Residue Replacements in a Minibinder Against an HEPN Domain-Containing Protein: Questions and Answers

The target is an HEPN domain-containing protein from Clostridia; the sequence may be one domain of it.
Target sequence: MDNLEVFKYRKDALFELIKEAFIEATKAHELLFKEPNGKQNEIIAALYLNKAISLMSAARSLYLSNYEILMRQEIENIFHTFNVFESEFLSNISTGHSHQWTDLEFLKFKESVETFIV
Starting binder, the first reference: MSEIFRIGDPHEVRKLKEYRDWLRSRGVPVDEDFEELLRELEEAAERGELDEERSEEEMRILEKFFRKVREALQ
Every structure and every verdict below is computed, not measured: they are in silico predictions of binding, based on how a model scores the interface.

1. Q: A mutant of the reference carries F5Y, written here as F5->Y, + D9->E + E12->F + K15->R. In the binder's N-terminal loop, F5 only grazes the target's Q100, while D9 hydrogen-bonds to and packs against H97. On helix 1, E12 hydrogen-bonds to W101 and packs on it, and K15 forms salt bridges with the target's E88 and E105 while lying on W101. Does the mutant improve on the reference? A: No, the set is disfavored by the calculation, and the reference stays as it is. The model does not settle on a placement for the mutant, so no new contacts can be read. One likely factor is that phenylalanine at 12 cannot hydrogen-bond through its side chain as glutamate can, but four replacements together leave the blame unassigned.

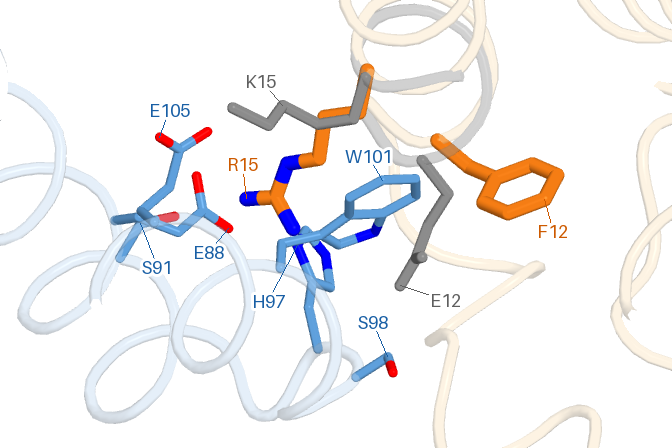
Close-up of K15->R and E12->F, with the mutant laid onto the earlier design's pose: old side chains gray, new ones orange, and target residues including E88, W101 and E105 blue. These views use one predicted model apiece and draw its polar contacts as dashes; only those that persist from model to model count as bonds in the text.

2. Q: The next mutant is Y19->W + R70->V. Y19, on helix 1, packs on the target's W101, L104 and K108 and hydrogen-bonds to E105. R70, on helix 3, hydrogen-bonds to Q100, pairs with the charge of D103 and rests on L104. What happens when both change? A: Affinity is expected to stay about the same, so neither replacement is kept. W19 holds all of the tyrosine's contacts and adds packing on E105, whereas V70 only brushes L104. The backbone of the binder's I4 also picks up a hydrogen bond to the target's S98. Valine has no charge to offer D103, so a loss at 70 may be offset elsewhere, though the pair cannot be separated.

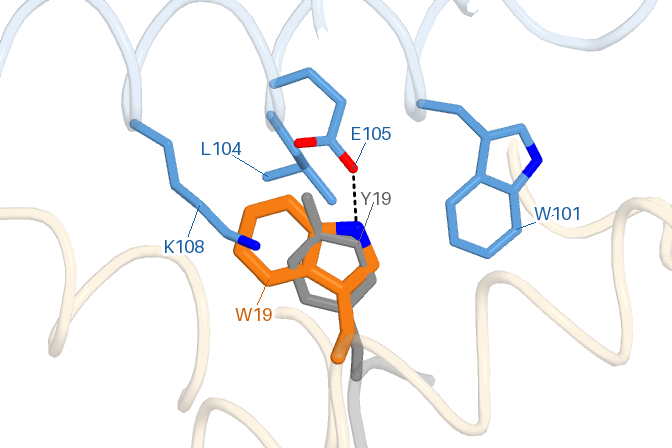
Close-up of Y19->W beside the target's W101, L104, E105 and K108.

3. Q: Now K15->R is tried alone. The lysine sits on helix 1, bridging the target's E88 and E105 and packing on W101. Arginine is also positively charged; does it serve as well? A: It is expected to reduce affinity, and K15 remains in the reference. The model gives no dependable position for R15, so its contacts are unknown. Since the charge is unchanged, the difference probably lies in arginine's larger, differently shaped head group.

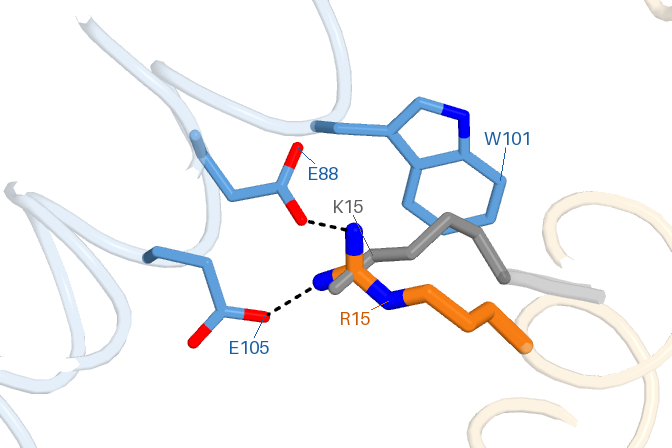
Close-up of K15->R beside the target's E88, W101 and E105.

4. Q: This mutant combines R6->P + Y19->F. R6, in the N-terminal loop, has no steady contact with the target. Y19 packs on the target's W101, L104 and K108 and hydrogen-bonds to E105. What is the effect of a proline in the loop and the loss of the tyrosine's hydroxyl? A: The pair is strongly favored by the calculation, and both replacements are carried into the new reference. F19 gives up the hydrogen bond but keeps its packing and extends it to E105; P6 still touches nothing steadily. Elsewhere, F66 no longer packs on Q100, nor V69 on L104. These contacts do not explain so large a gain, and the two replacements are not tested apart.

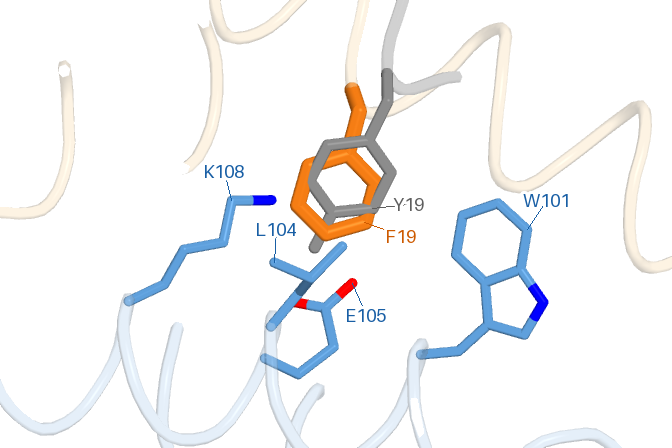
Close-up of Y19->F beside the target's W101, L104, E105 and K108.

5. Q: Four helix 1 positions change together: K15->E + L16->G + E18->G + W22->Y. K15 bridges the target's E88 and E105 and packs on W101; L16 also packs on W101; E18 lies near E105, a like charge; W22 packs on K108. How does the mutant compare? A: It is expected to reduce affinity greatly, and the reference is unchanged. No reliable pose emerges, so the new contacts stay unread. A negative charge at 15 would face two target glutamates, which plausibly contributes, but the shares of the four cannot be told apart.

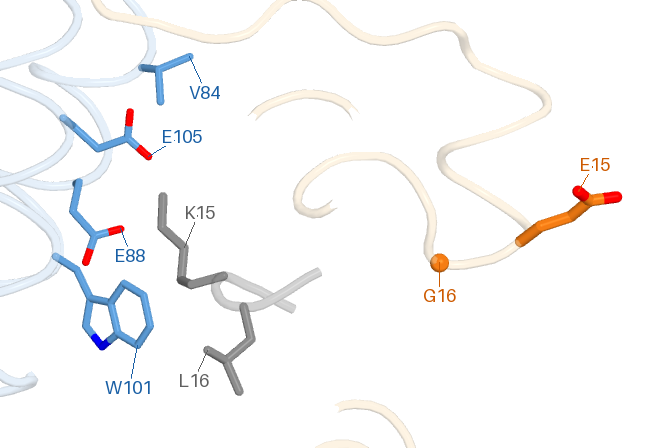
Close-up of K15->E and L16->G, with the mutant laid onto the earlier design's pose, near the target's V84, E88, W101 and E105.

6. Q: F66->R is a single replacement on helix 3, where the phenylalanine packs on the target's W101 and L104. Can a long, charged side chain take its place? A: The calculation disfavors it, and F66 stays. R66 makes only glancing contact with Q100, D103 and L104 and loses W101, although V69 now packs on L104. The likely reason is that a charged group is a poor substitute for an aromatic ring against a largely hydrophobic patch.

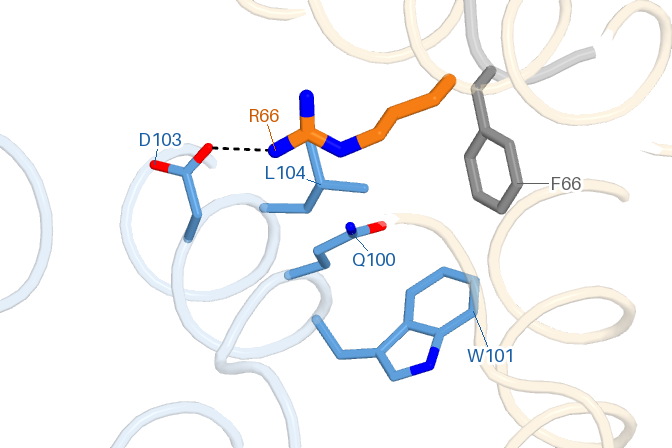
Close-up of F66->R beside the target's Q100, W101, D103 and L104.

7. Q: The mutant is E3->Q + H11->R + L16->P + V69->A. E3, in the N-terminal loop, lightly touches the target's Q100. H11, on helix 1, hydrogen-bonds to E88 and packs on H97; L16 packs on W101; V69, on helix 3, grazes L104. Do these changes help? A: Quite the opposite: a large loss of affinity is expected, and none is adopted. The modelled pose is too uncertain to show what the new residues touch. Proline tends to disrupt helices, so P16 is a reasonable suspect, though no replacement here is tested separately.

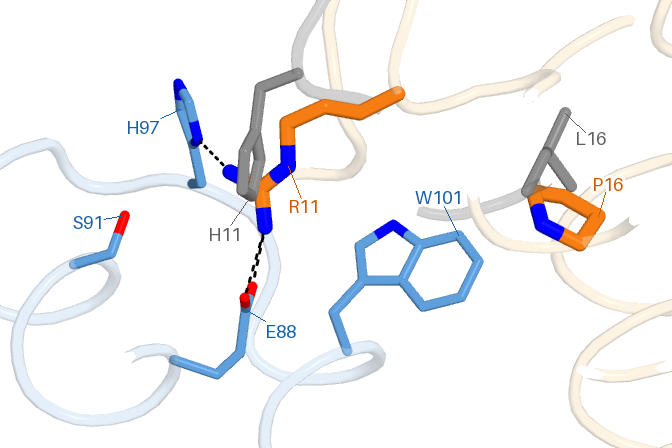
Close-up of H11->R and L16->P near the target's E88, S91, H97 and W101.

8. Q: Two more helix 1 residues change, E18->V + R26->H. E18 sits close to the target's E105, apparently an unfavorable meeting of like charges, and R26 forms a salt bridge with E111. Does removing the negative charge at 18 pay off? A: Not in this pairing, which is strongly disfavored by the calculation; the reference keeps E18 and R26. V18 barely reaches K108, H26 finds no lasting partner, and W22 loses its packing on K108. Losing the salt bridge to E111 may matter, since histidine is largely uncharged at neutral pH, but the two effects are not separated.

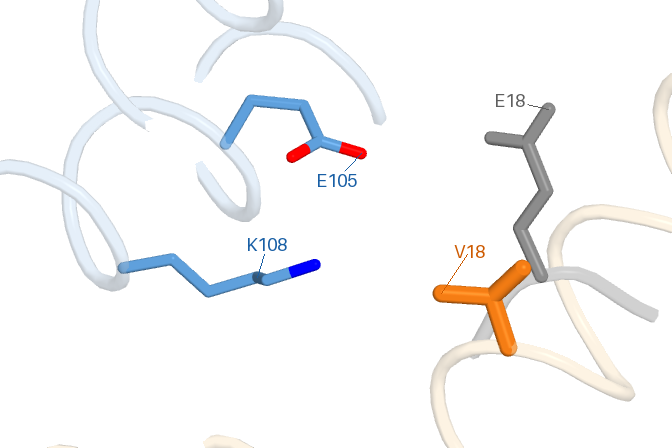
Close-up of E18->V near the target's E105 and K108.

9. Q: Here F19->L + V69->F + A72->S + L73->I are combined. F19, on helix 1, packs on the target's W101, L104, E105 and K108. The others are on helix 3: V69 skims L104, A72 skims E111, and L73 packs on L107 and K108. What does the calculation make of this reshuffling? A: It expects much weaker binding, and the reference stands. With no trustworthy pose, the new contacts cannot be described. Losing the aromatic ring at 19 is one possible cause among four.

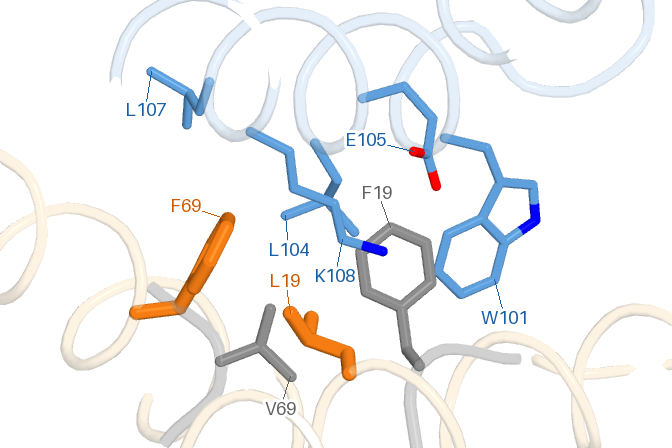
Close-up of F19->L and V69->F near the target's W101, L104, E105, L107 and K108.

10. Q: The mutant carries E18->Q + R70->W. E18 lies near the like-charged E105 of the target, while R70, on helix 3, forms a salt bridge with D103 and packs on L104. Is a neutral residue at 18 with a large aromatic at 70 an improvement? A: No; the pair is expected to reduce affinity by a wide margin, and it is dropped. Q18 just touches E105, W70 packs on L107 instead, and E12 loses its hydrogen bond to W101. Tryptophan cannot replace the arginine's charge opposite D103, a likely contributor, though E18->Q changes at the same time.

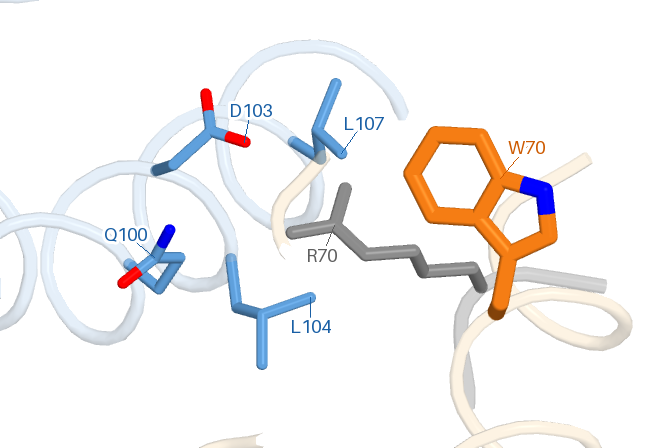
Close-up of R70->W near the target's Q100, D103, L104 and L107.

11. Q: E12->L + A72->H come next. E12, on helix 1, hydrogen-bonds to the target's W101 and packs on it; A72, on helix 3, slightly touches E111. Would a greasy residue suit position 12? A: The combination is heavily disfavored by the calculation, so E12 and A72 are retained. The model cannot place this mutant with confidence. Leucine's side chain cannot form the hydrogen bond to W101, which may be part of the problem, but the histidine at 72 could also be responsible.

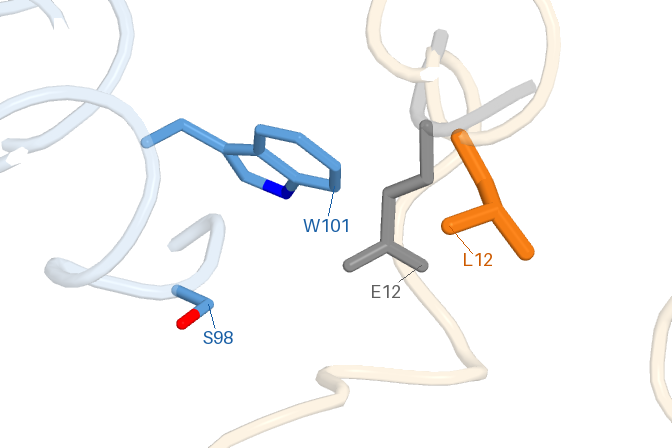
Close-up of E12->L, with the mutant laid onto the earlier design's pose, near the target's S98 and W101.

12. Q: This mutant has I4->Y + K15->M. I4, in the N-terminal loop, makes a hydrogen bond to the target's Q100 through its backbone. K15 bridges E88 and E105 and packs on W101. Can methionine, long but uncharged, stand in for lysine? A: Together the two are expected to cost a great deal of affinity, and the reference does not change. No firm pose is available to show the new contacts. Methionine cannot form salt bridges with the two glutamates, a probable weakness, although I4->Y may share the blame.

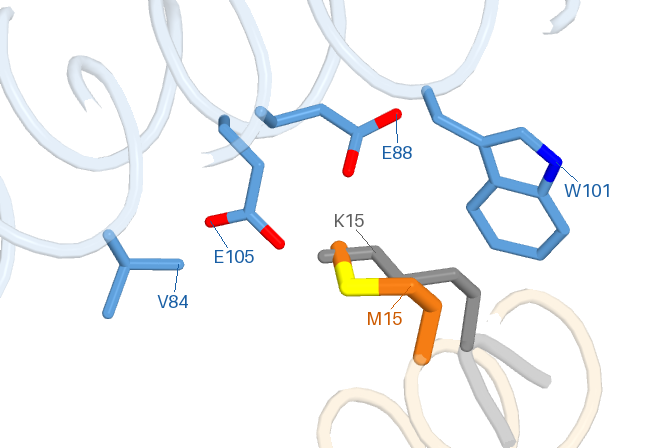
Close-up of K15->M near the target's V84, E88, W101 and E105.

13. Q: W22->L is made alone. W22, on helix 1, packs on the target's K108. What follows when this large aromatic becomes a smaller leucine? A: The replacement is favored by the calculation, and L22 enters the reference. L22 has no steady contact with the target, while K15 now also packs on E105. The contacts only partly account for the gain; the tryptophan's packing on K108 is evidently not essential to the prediction.

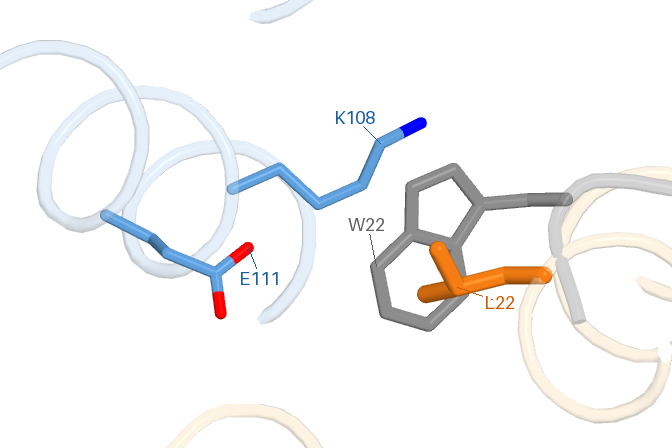
Close-up of W22->L near the target's K108 and E111.

14. Q: The four replacements are H11->R + E12->Q + E18->A + L22->W, all on helix 1. H11 hydrogen-bonds to the target's E88, E12 hydrogen-bonds to and packs on W101, E18 lies near E105, and L22 touches nothing steadily. How does this set perform? A: Affinity is expected to fall sharply, so all four are discarded. The predicted pose is not firm enough to report new contacts. The set removes two negative charges and restores the tryptophan at 22, but nothing here shows which change matters.

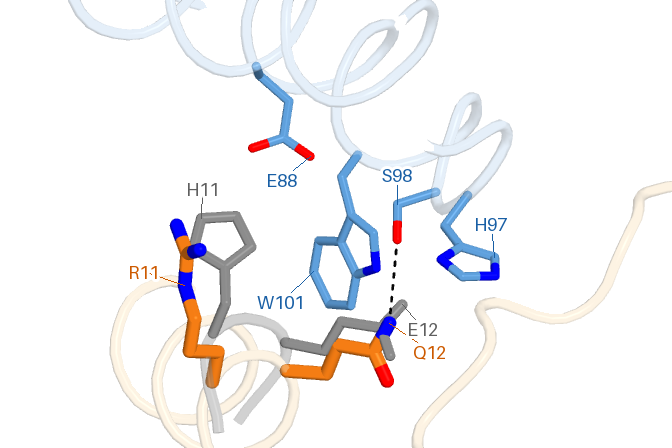
Close-up of E12->Q and H11->R near the target's E88, H97, S98 and W101.

15. Q: Now F5->Y + E12->D + E40->K + E53->D are introduced. F5 packs on the target's Q100 and W101, and E12 hydrogen-bonds to and packs on W101. E40, on helix 2, and E53, in a loop, are without steady target contacts. Is the reference improved? A: Yes, the set is favored by the calculation, and all four replacements are carried forward. Y5 still packs on Q100 but not W101; D12 keeps the hydrogen bond to W101 without the packing; K40 and D53 remain away from the target. D9 loses its hydrogen bond to H97. With contacts lost rather than gained, the interface does not explain the improvement.

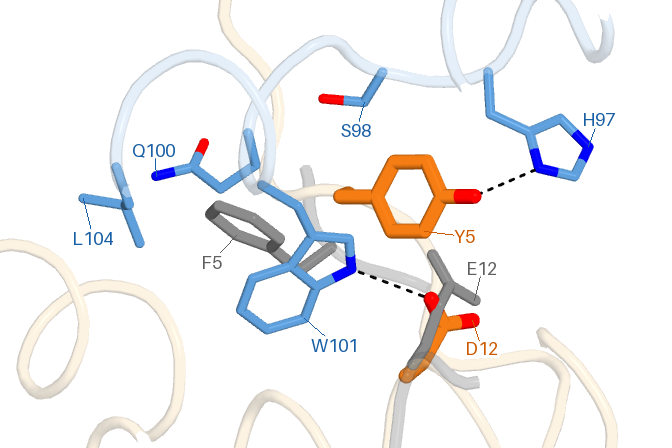
Close-up of F5->Y and E12->D near the target's H97, S98, Q100, W101 and L104.

16. Q: L16->V + F19->Y + F66->M + L73->D alter four packing residues. On helix 1, L16 packs on the target's W101, and F19 on W101, L104, E105 and K108. On helix 3, F66 packs on W101 and L104, and L73 on L107 and K108. Can the interface absorb all this? A: Apparently not: the mutant is strongly disfavored by the calculation, and the reference holds. V16 still packs on W101. Y19 gains a hydrogen bond to E105 but no longer packs on it, M66 loses L104, and D73 gains a salt bridge with K108 but loses L107. H11 now packs on H97, while K15's packing on E105, E18's closeness to E105 and R26's salt bridge with E111 disappear. Reduced hydrophobic packing is the likely theme, with no single culprit identified.

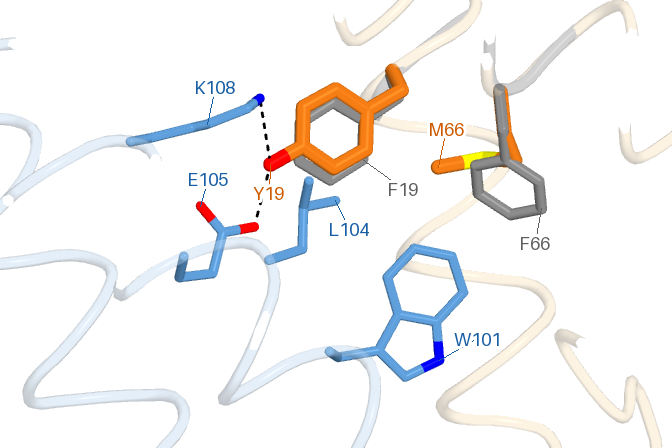
Close-up of F19->Y and F66->M, with the old binder laid onto the new pose, near the target's W101, L104, E105 and K108.

17. Q: F19->L is tested by itself. The phenylalanine packs on the target's W101, L104, E105 and K108. Is a smaller hydrophobic side chain enough? A: It is expected to reduce affinity greatly, and F19 is kept. L19 touches W101, L104 and K108 only lightly, and V69 stops packing on L104. New contacts with H97, a hydrogen bond from D9 and packing by H11, do not compensate. Leucine is smaller and lacks an aromatic ring, which probably explains the weaker packing.

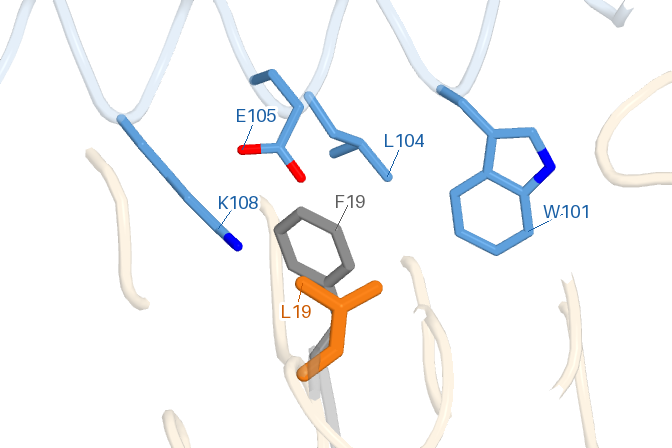
Close-up of F19->L beside the target's W101, L104, E105 and K108.

18. Q: K15->E reverses one charge. K15 packs on the target's E88, W101 and E105 and forms salt bridges with both glutamates. Can glutamate find other partners here? A: It finds one, K108, in a salt bridge, yet the replacement is still disfavored by a large margin and K15 remains. E15 packs on W101 and E105 but sits near the latter's like charge and loses E88. Y5 gains packing on L104, and P6 gains packing on W101 and a backbone hydrogen bond to it; D12's hydrogen bond to W101, V69's packing on L104 and E18's closeness to E105 are lost. Repulsion between negative charges is the likely reason.

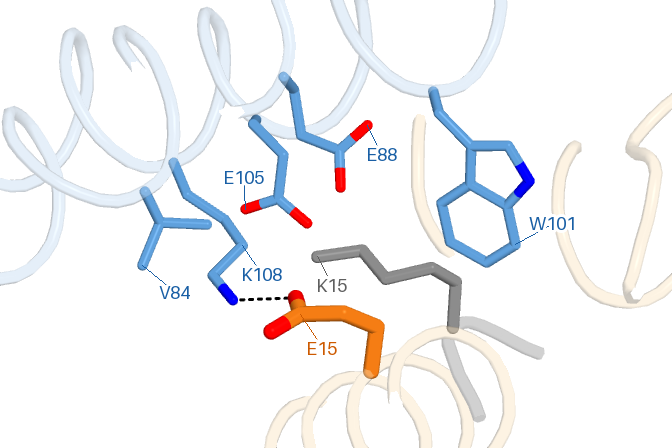
Close-up of K15->E near the target's V84, E88, W101, E105 and K108.

19. Q: P29->E + A45->V lie away from the interface, in a loop and on helix 2, and neither original residue has a steady target contact. Does the prediction shift? A: Hardly at all: expected affinity is about the same, and the reference keeps P29 and A45. E29 and V45 also make no steady contact, which fits the neutral result.

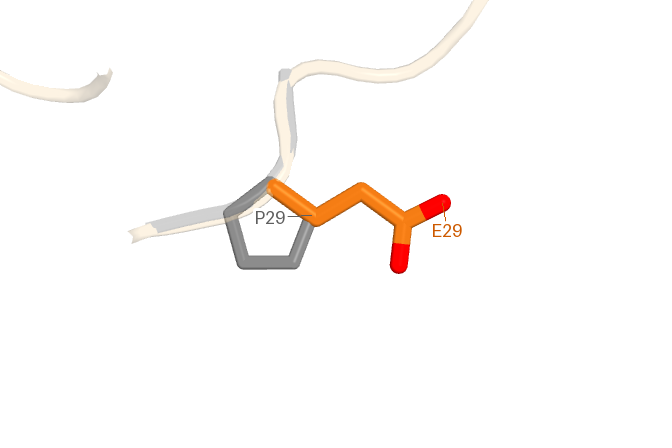
Close-up of P29->E, with no target residue close enough to be drawn.

The best design overall is the reference set in trial 15. It carries F5->Y, R6->P, E12->D, Y19->F, W22->L, E40->K and E53->D, and is strongly favored over the starting binder by the calculation.
Final binder: MSEIYPIGDPHDVRKLKEFRDLLRSRGVPVDEDFEELLRKLEEAAERGELDEDRSEEEMRILEKFFRKVREALQ

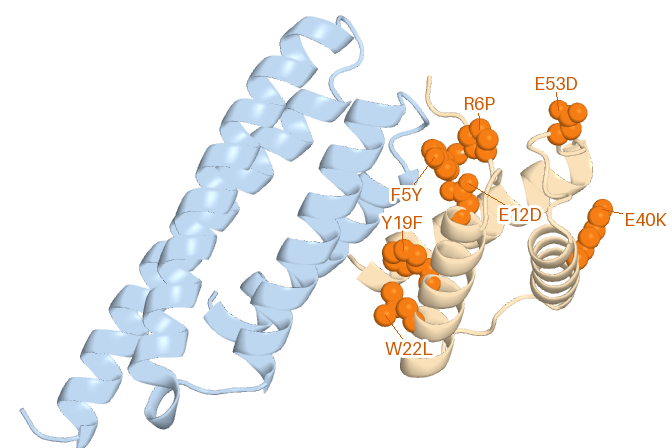
The whole final complex, with the target pale blue, the binder pale orange, and the side chains that differ from the start shown as orange spheres.

What does this target want from a binder? The predictions favor a lysine at binder position 15, facing the target's E88 and E105 across W101: arginine and glutamate each do worse alone, and methionine fails in company. They favor a large aromatic at 19 against W101, L104, E105 and K108. Phenylalanine is in the best design, tryptophan holds level with tyrosine in a paired test, and leucine alone is much worse. Position 66 favors phenylalanine over arginine, on W101 and L104.

Other lessons are less certain because edits came together. Hydrophobic residues at 16 and 73 look worth keeping, as does an acid at 12 that can hydrogen-bond to W101. R70 pairs with D103 and R26 with E111; replacing R70 is neutral in one pair and costly in another, and R26 is changed only once, in a poor pair. E18 sits near a like charge, yet no mutant that removes it does better. Position 22 does not need its tryptophan. The predictions advise against negative charge at 15, a charged residue at 66 and a small side chain at 19, and suggest caution with proline or glycine within helix 1.